Reshaping a nanobody against ImmR

The starting design was a 113-residue nanobody with no settled way of sitting on its target, ImmR, a helix-turn-helix transcriptional regulator from Clostridiaceae. The target sequence may represent a single domain of that protein.

Target: MSFAARLKKLREEHRMTQEDLANYLKITRQAVGNYEQGSRFPKDENILNALADLFNVSLDYLLGREEKIPSPSSIDYILEAGNTYEDDKYTALKQLLSSVDDLPVDIIQKLNEIINFFRTYK

Starting nanobody: DVQLVESGGGLVQPGGSLRLSCAASESIIRFNTMAWYRQGPGEQRELVAVITSRDNINYADSVKGRFTISRDNAKNMVYLLMSNLRPEDTAVYYCNRGGRDPWGQGTQVTVSS

Folding the sequences together gives this model.
Amino acid sequence: MSFAARLKKLREEHRMTQEDLANYLKITRQAVGNYEQGSRFPKDENILNALADLFNVSLDYLLGREEKIPSPSSIDYILEAGNTYEDDKYTALKQLLSSVDDLPVDIIQKLNEIINFFRTYK
Amino acid sequence: DVQLVESGGGLVQPGGSLRLSCAASESIIRFNTMAWYRQGPGEQRELVAVITSRDNINYADSVKGRFTISRDNAKNMVYLLMSNLRPEDTAVYYCNRGGRDPWGQGTQVTVSS
Repeated sequence: MSFAARLKKLREEHRMTQEDLANYLKITRQAVGNYEQGSRFPKDENILNALADLFNVSLDYLLGREEKIPSPSSIDYILEAGNTYEDDKYTALKQLLSSVDDLPVDIIQKLNEIINFFRTYK
Repeated sequence: DVQLVESGGGLVQPGGSLRLSCAASESIIRFNTMAWYRQGPGEQRELVAVITSRDNINYADSVKGRFTISRDNAKNMVYLLMSNLRPEDTAVYYCNRGGRDPWGQGTQVTVSS
């Protein structure tokens, strides 16, 4: 699937008009239309990074380097939508989520409280 | 699995204010693009405001300067502060993770004199 087709699909899945997306990217609606028709490609890295952030997808998926559409229901979707992790960090996060996936929900909630504590602890 | 519960809607006069709240059943708000959508009678759901995981915020032109989206990651909450409300803002308001299923029931906002 091309960048143009993926951009249109992602925009529509997020219930955004071309004007909504143009407003977010601070470009014209016509520029968004040109990207979705495939007549222009955004060469500005800031636009590509903004799209990846907005749609919560990796740059590789956005650019057509990855064919897998993230599943809306799974931990793998969260990891893939978390975008441009290093290979080692991505692998570690996947292992962590796999380790906790089969735990009771109340245990996972307690683990999250511990993680939030460390996030604020210096 | 994820449940989203919107609240804070009601009947207000034009020019009034409301604060909508969105509670998520899981700690997902920190890691996801969250957005408010609205659906008027006979209309499709339209984007109102968005906040990304990196705190990039944007608004539909029709609400810029009147609405403010925010989130509280510790409470796993998203808010929409609506000011200077107009009859055109009458809709069911939904909080959602990037337009994806499932959707909550929404909260009704009615702006009428």

Every structure and every judgment of binding here came from prediction, and none was measured. Residues are numbered sequentially along each chain, with no antibody scheme. Each candidate was built on the current lead, initially the starting design, and compared with it.

The first candidate combined S27H in CDR1 with N56D in CDR2, where neither original residue had a partner that could be assigned. It was a poorer predicted binder. The nanobody still found no definite seat, so there was no structural basis for blaming either replacement.

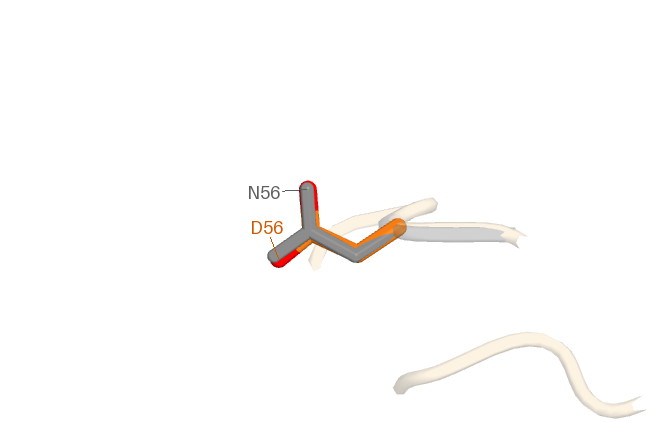
N56D, with the old binder overlaid on the new placement and no target residue near enough to draw; close-ups show old side chains in gray, new ones in orange and target residues in blue. Only one of the repeated predictions is pictured each time, with dashes for its possible hydrogen bonds; the text counts only contacts that most of the models share.

N58T exchanged a CDR2 amide, also without known contacts, for a branched hydroxyl side chain. Predicted affinity stayed about level. The docking remained uncertain, and the starting design was kept.

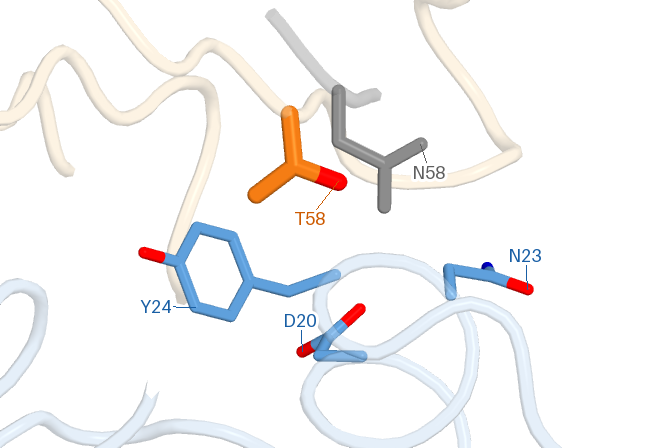
N58T beside target D20, N23 and Y24.

T52W put a large indole in place of a small CDR2 threonine whose partners were likewise undefined. This candidate was predicted to bind worse. The added surface brought no reliable interface, and there were no contacts to explain the decline.

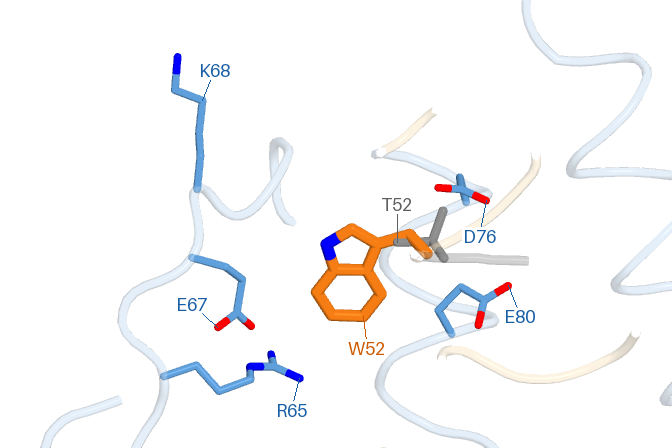
T52W, with the old binder overlaid on the new placement, near target R65, E67, K68, D76 and E80.

Next came R30I in CDR1 and G99A in CDR3, again at positions with no established contacts. By the model, the nanobody became less likely to bind. Its placement was still unresolved, and losing the charge could not be separated from losing the glycine.

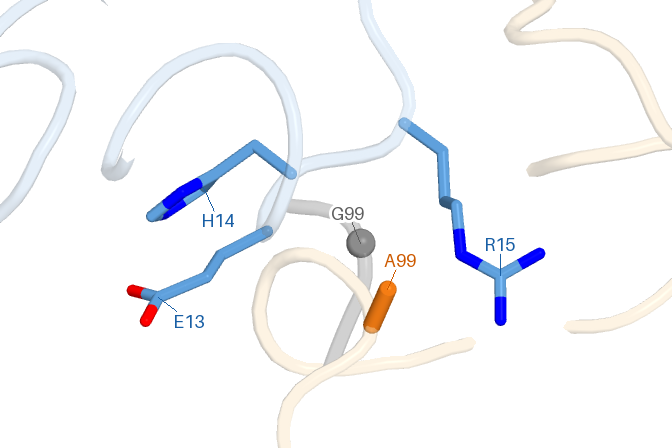
G99A near target E13, H14 and R15.

R100L replaced a CDR3 arginine, which had no assignable partner, with a shorter, nonpolar residue. Predicted affinity rose, and this became the current lead. The nanobody now had a defined seat, although L100 itself only grazed target E13. Such a light contact hardly explained the gain; perhaps removing a long, charged side chain let the loop settle.

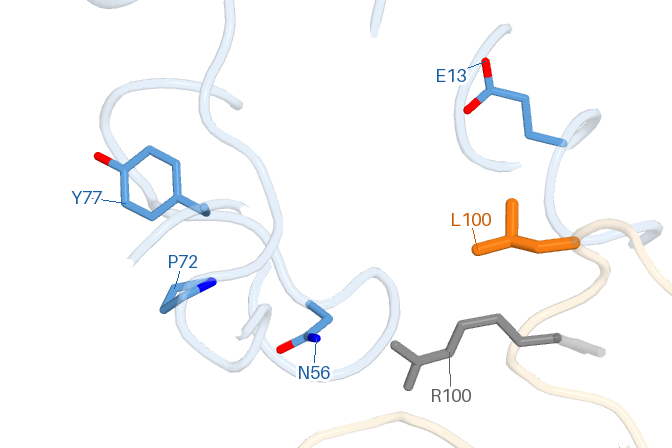
R100L with target E13, N56, P72 and Y77.

N32S and T33N changed neighboring CDR1 residues. N32 had brushed target N56, while T33 hydrogen-bonded to the backbone of target D53 and L54 and rested against L54. The pair made a far poorer predicted binder, and the defined docking was lost. Backbone hydrogen bonds demand precise reach, so disturbing T33 was a plausible cause, though N32S may have contributed.

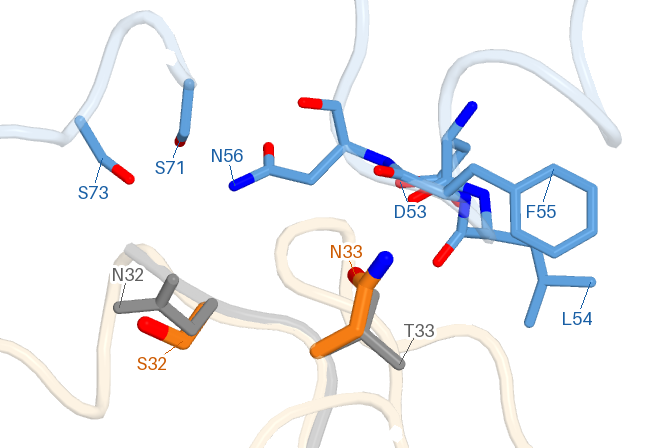
T33N and N32S, overlaid on the earlier design's placement, with target D53, L54, F55, N56, S71 and S73.

The next candidate carried I29V in CDR1 and N58S in CDR2. I29 had no persistent target contact, and N58 lay against target Y24. It was predicted to bind better, and both replacements were carried forward. V29 also stayed off the target, while S58 kept the Y24 packing and added a hydrogen bond to its backbone. Binder D61 gained a hydrogen bond to target N23. In exchange, the binder lost V50's packing on Y24 and the backbone hydrogen bonds from its F31 and Y59 to target N56 and N23, respectively. The shorter serine may have fitted more closely, but an indirect effect of V29 could not be excluded.

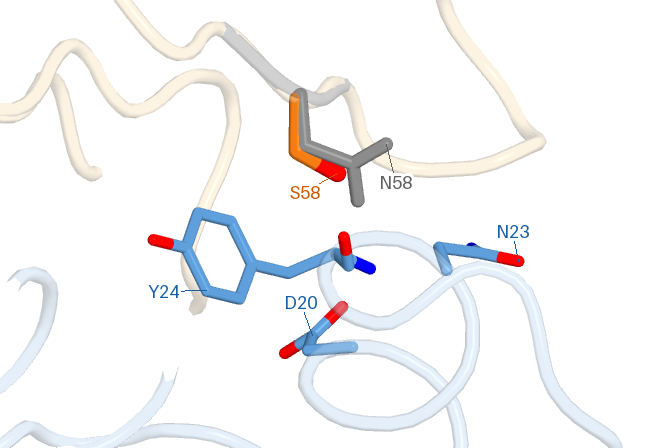
N58S, with the old binder overlaid on the new placement, beside target D20, N23 and Y24.

F31I and S53G altered a CDR1 ring that leaned on target I78 and a CDR2 serine that skimmed target D53. Predicted affinity fell. I31 lay against target Y77 and A81 instead, and G53 remained at the fringe of D53. Binder N56 picked up packing on target Y24, but binder G98 lost its backbone hydrogen bond to target H14. Isoleucine may have been a poor substitute for the flat ring, or glycine may have loosened CDR2.

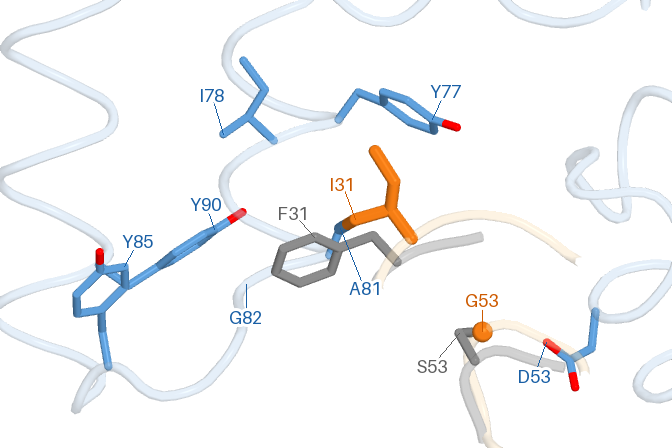
F31I and S53G among target D53, Y77, I78, A81, G82, Y85 and Y90.

T52I was paired with G99Q. T52 had nestled against target Y24, D53 and L54 and hydrogen-bonded to D53, whereas G99 only brushed target E13, H14 and R15. The model made this candidate much less likely to bind, and it had no dependable placement. Isoleucine lacks the hydroxyl that suited an aspartate neighbor, and glutamine restricts a backbone more than glycine does; either could have mattered.

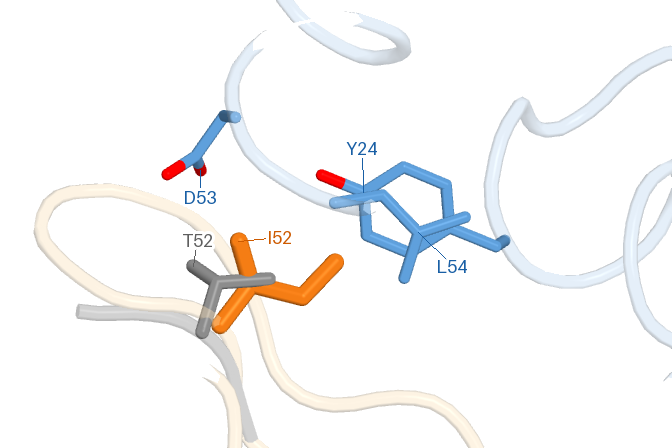
T52I, overlaid on the earlier design's placement, with target Y24, D53 and L54.

R54K kept the positive charge of a CDR2 arginine that lay against target D53 and D87 and formed a salt bridge with D87. The result was a poorer predicted binder. K54 retained only the D53 packing, and the nanobody shifted on the target. Charge alone was apparently insufficient, probably because lysine lacks arginine's reach and its broad hydrogen-bonding tip.

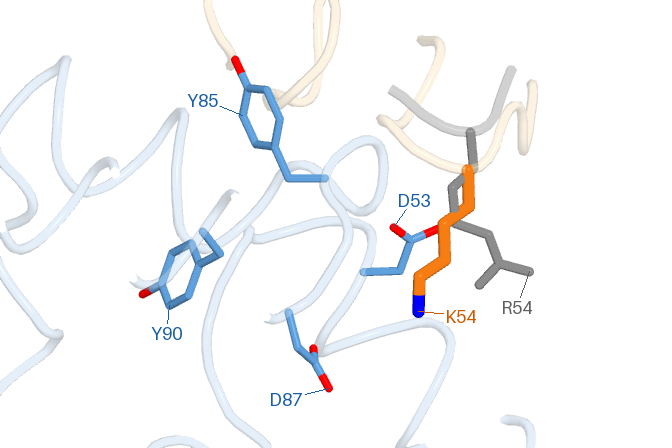
R54K with target D53, Y85, D87 and Y90.

G98L added a side chain in CDR3, where glycine had offered only a backbone hydrogen bond to target H14. Predicted affinity rose sharply, making this the current lead. L98 fitted against target H14, M16, L54 and F55, and binder L100 now rested on H14 too. The G98 hydrogen bond was gone, as was the one between binder D61 and target N23. Covering a largely nonpolar patch that glycine had left unfilled probably outweighed both losses.

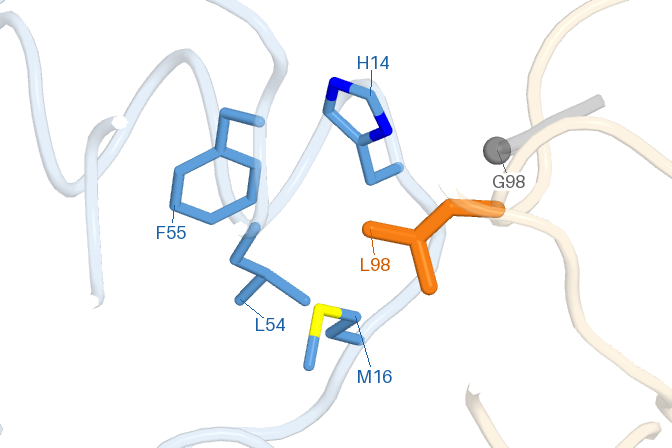
G98L against target H14, M16, L54 and F55.

L98T then put a smaller, polar residue where leucine had met those same target side chains. This candidate was predicted to bind far worse. T98 lay against H14 and hydrogen-bonded to it through both backbone and side chain, but no longer reached M16, L54 or F55. Binder R97 also lost its contact with target P72. Together with the glycine comparison, this suggested that nonpolar bulk was worth more here than hydrogen bonds.

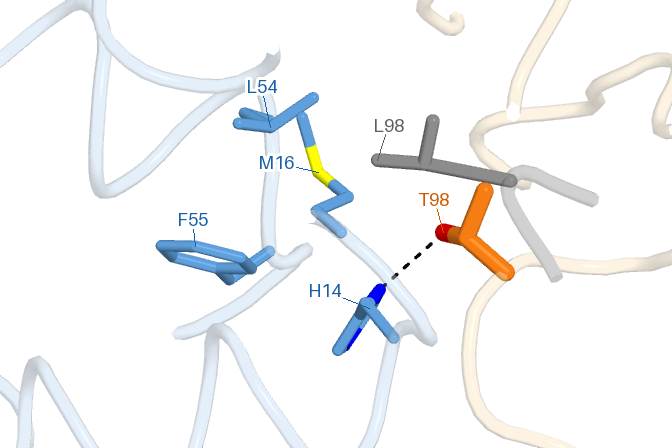
L98T with target H14, M16, L54 and F55.

S53V changed the CDR2 serine, which in this lead made glancing contact with target D53, N56 and Y90. Predicted binding was essentially unchanged, and serine was retained. V53 still skimmed target D53 and N56, consistent with an edge position where the hydroxyl contributed little.

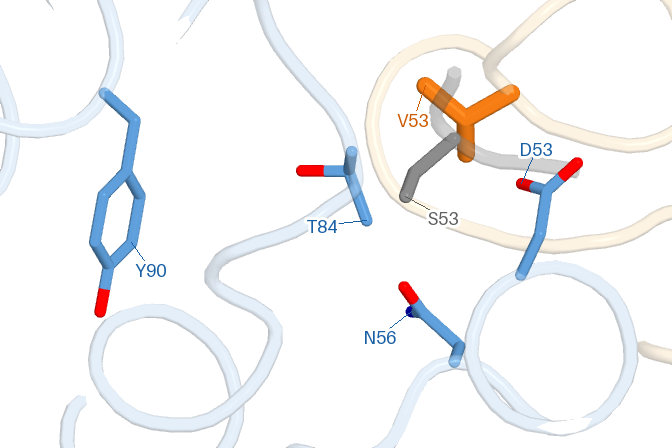
S53V near target D53, N56, T84 and Y90.

G99D placed an acid at the CDR3 glycine that lightly touched target E13, H14 and R15. Predicted affinity fell steeply. D99 made the same faint contacts, and binder R97 came away from target P72, changes that hardly accounted for so large a drop. Repulsion from E13 was possible, as was a need for glycine's backbone freedom beside L98. The latter would also fit the earlier alanine and glutamine candidates, though both carried another replacement.

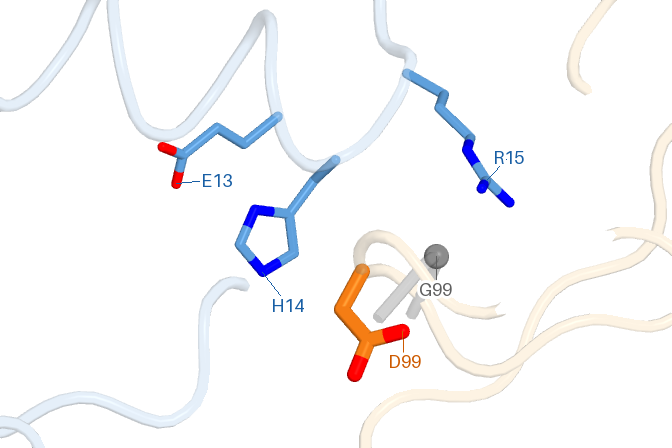
G99D beside target E13, H14 and R15.

T33G and G99L removed the threonine that held the backbone of target D53 and L54 and enlarged the glycine bordering target E13, H14 and R15. The candidate was far less likely to bind, by the model, and no longer docked in a definite way. Lost CDR1 hydrogen bonds and a strained CDR3 were both reasonable explanations, and the pairing could not distinguish them.

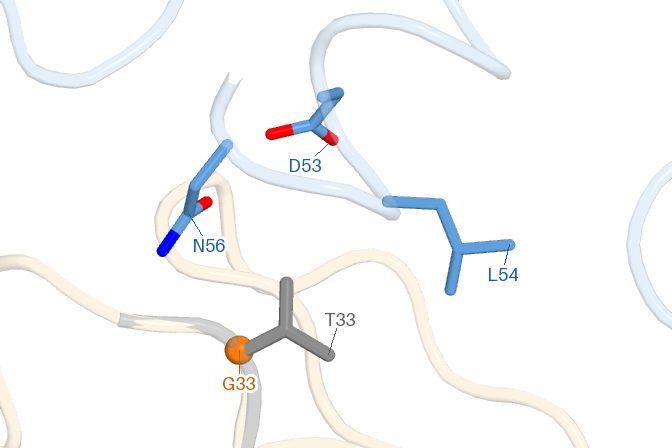
T33G, overlaid on the earlier design's placement, with target D53, L54 and N56.

R97S shortened the CDR3 arginine that lay against target P72. This was a much poorer predicted binder. S97 made no lasting target contact, and the binder's framework residue Y37 lost both its hydrogen bond to the backbone of target H14 and its packing on target R15. The arginine may therefore have supported the surrounding interface as well as reaching the proline.

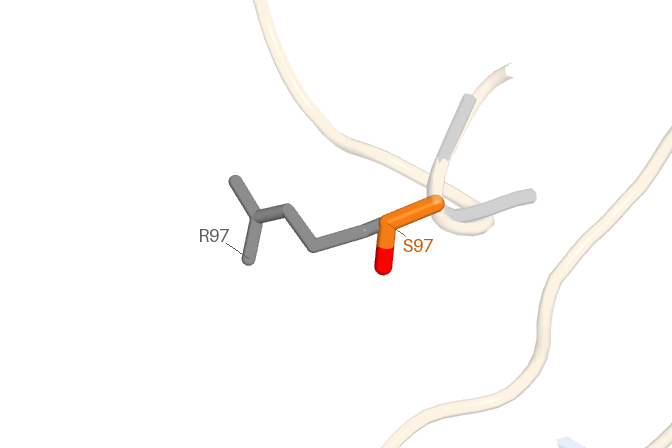
R97S, with the old binder overlaid on the new placement and no target residue near enough to draw.

R54N replaced the CDR2 arginine, which by now rested on target D53 and hydrogen-bonded to the backbone of target T84. Predicted affinity fell. N54 lay against D53 and hydrogen-bonded to it, but the T84 link disappeared and the nanobody shifted. As with lysine, the shorter side chain seemed to keep the nearby partner while losing the more distant one.

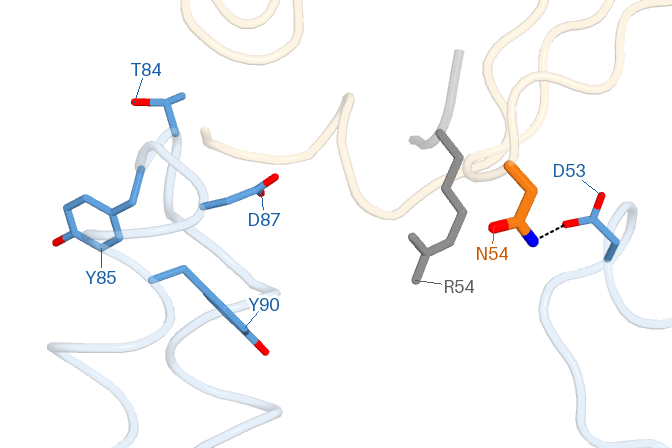
R54N with target D53, T84, Y85, D87 and Y90.

The best design overall carried I29V, N58S, G98L and R100L. It was a far better predicted binder than the start, with a confidently modelled interface.

Final nanobody: DVQLVESGGGLVQPGGSLRLSCAASESIVRFNTMAWYRQGPGEQRELVAVITSRDNISYADSVKGRFTISRDNAKNMVYLLMSNLRPEDTAVYYCNRLGLDPWGQGTQVTVSS

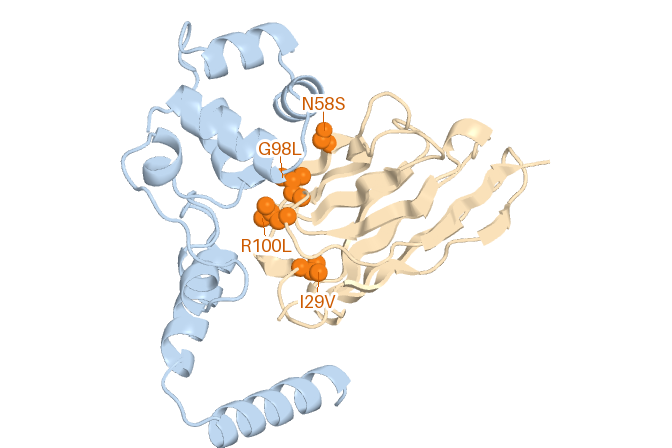
The final complex, with the target in pale blue, the binder in pale orange and side chains that differ from the start as orange spheres.

Against this target, the predictions most clearly favor a sizeable nonpolar side chain at binder position 98, with leucine covering target H14, M16, L54 and F55. In the rest of CDR3 they favor arginine at 97 against target P72, glycine at 99, and leucine at 100 beside target H14. The framework extends this surface, with binder Y37, R45 and W103 gathered around target R15 and binder L47 on target M16 and D20.

Around target D53, L54 and Y24, the favored chemistry is mostly small and polar. Binder T33 hydrogen-bonds to the target backbone, binder T52 and N56 to target D53, and binder N32 to target N56, while binder S58 rests on Y24. Binder F31 adds an aromatic contact with target I78, Y90 and L93. The case for these particular side chains is less direct, since they were changed only in pairs or before the docking had settled. Binder position 54 favors arginine's reach, whereas 53 tolerates serine or valine.

The predictions argue against trading the nonpolar contacts at binder position 98 for hydrogen bonds, shortening R54 or R97, or replacing G99, especially with aspartate. Like charges remain close together at binder R30 and target K89, binder R45 and target R15, and binder D61 and target E19, but none of those binder residues was replaced on its own, so any benefit from relieving them is unknown.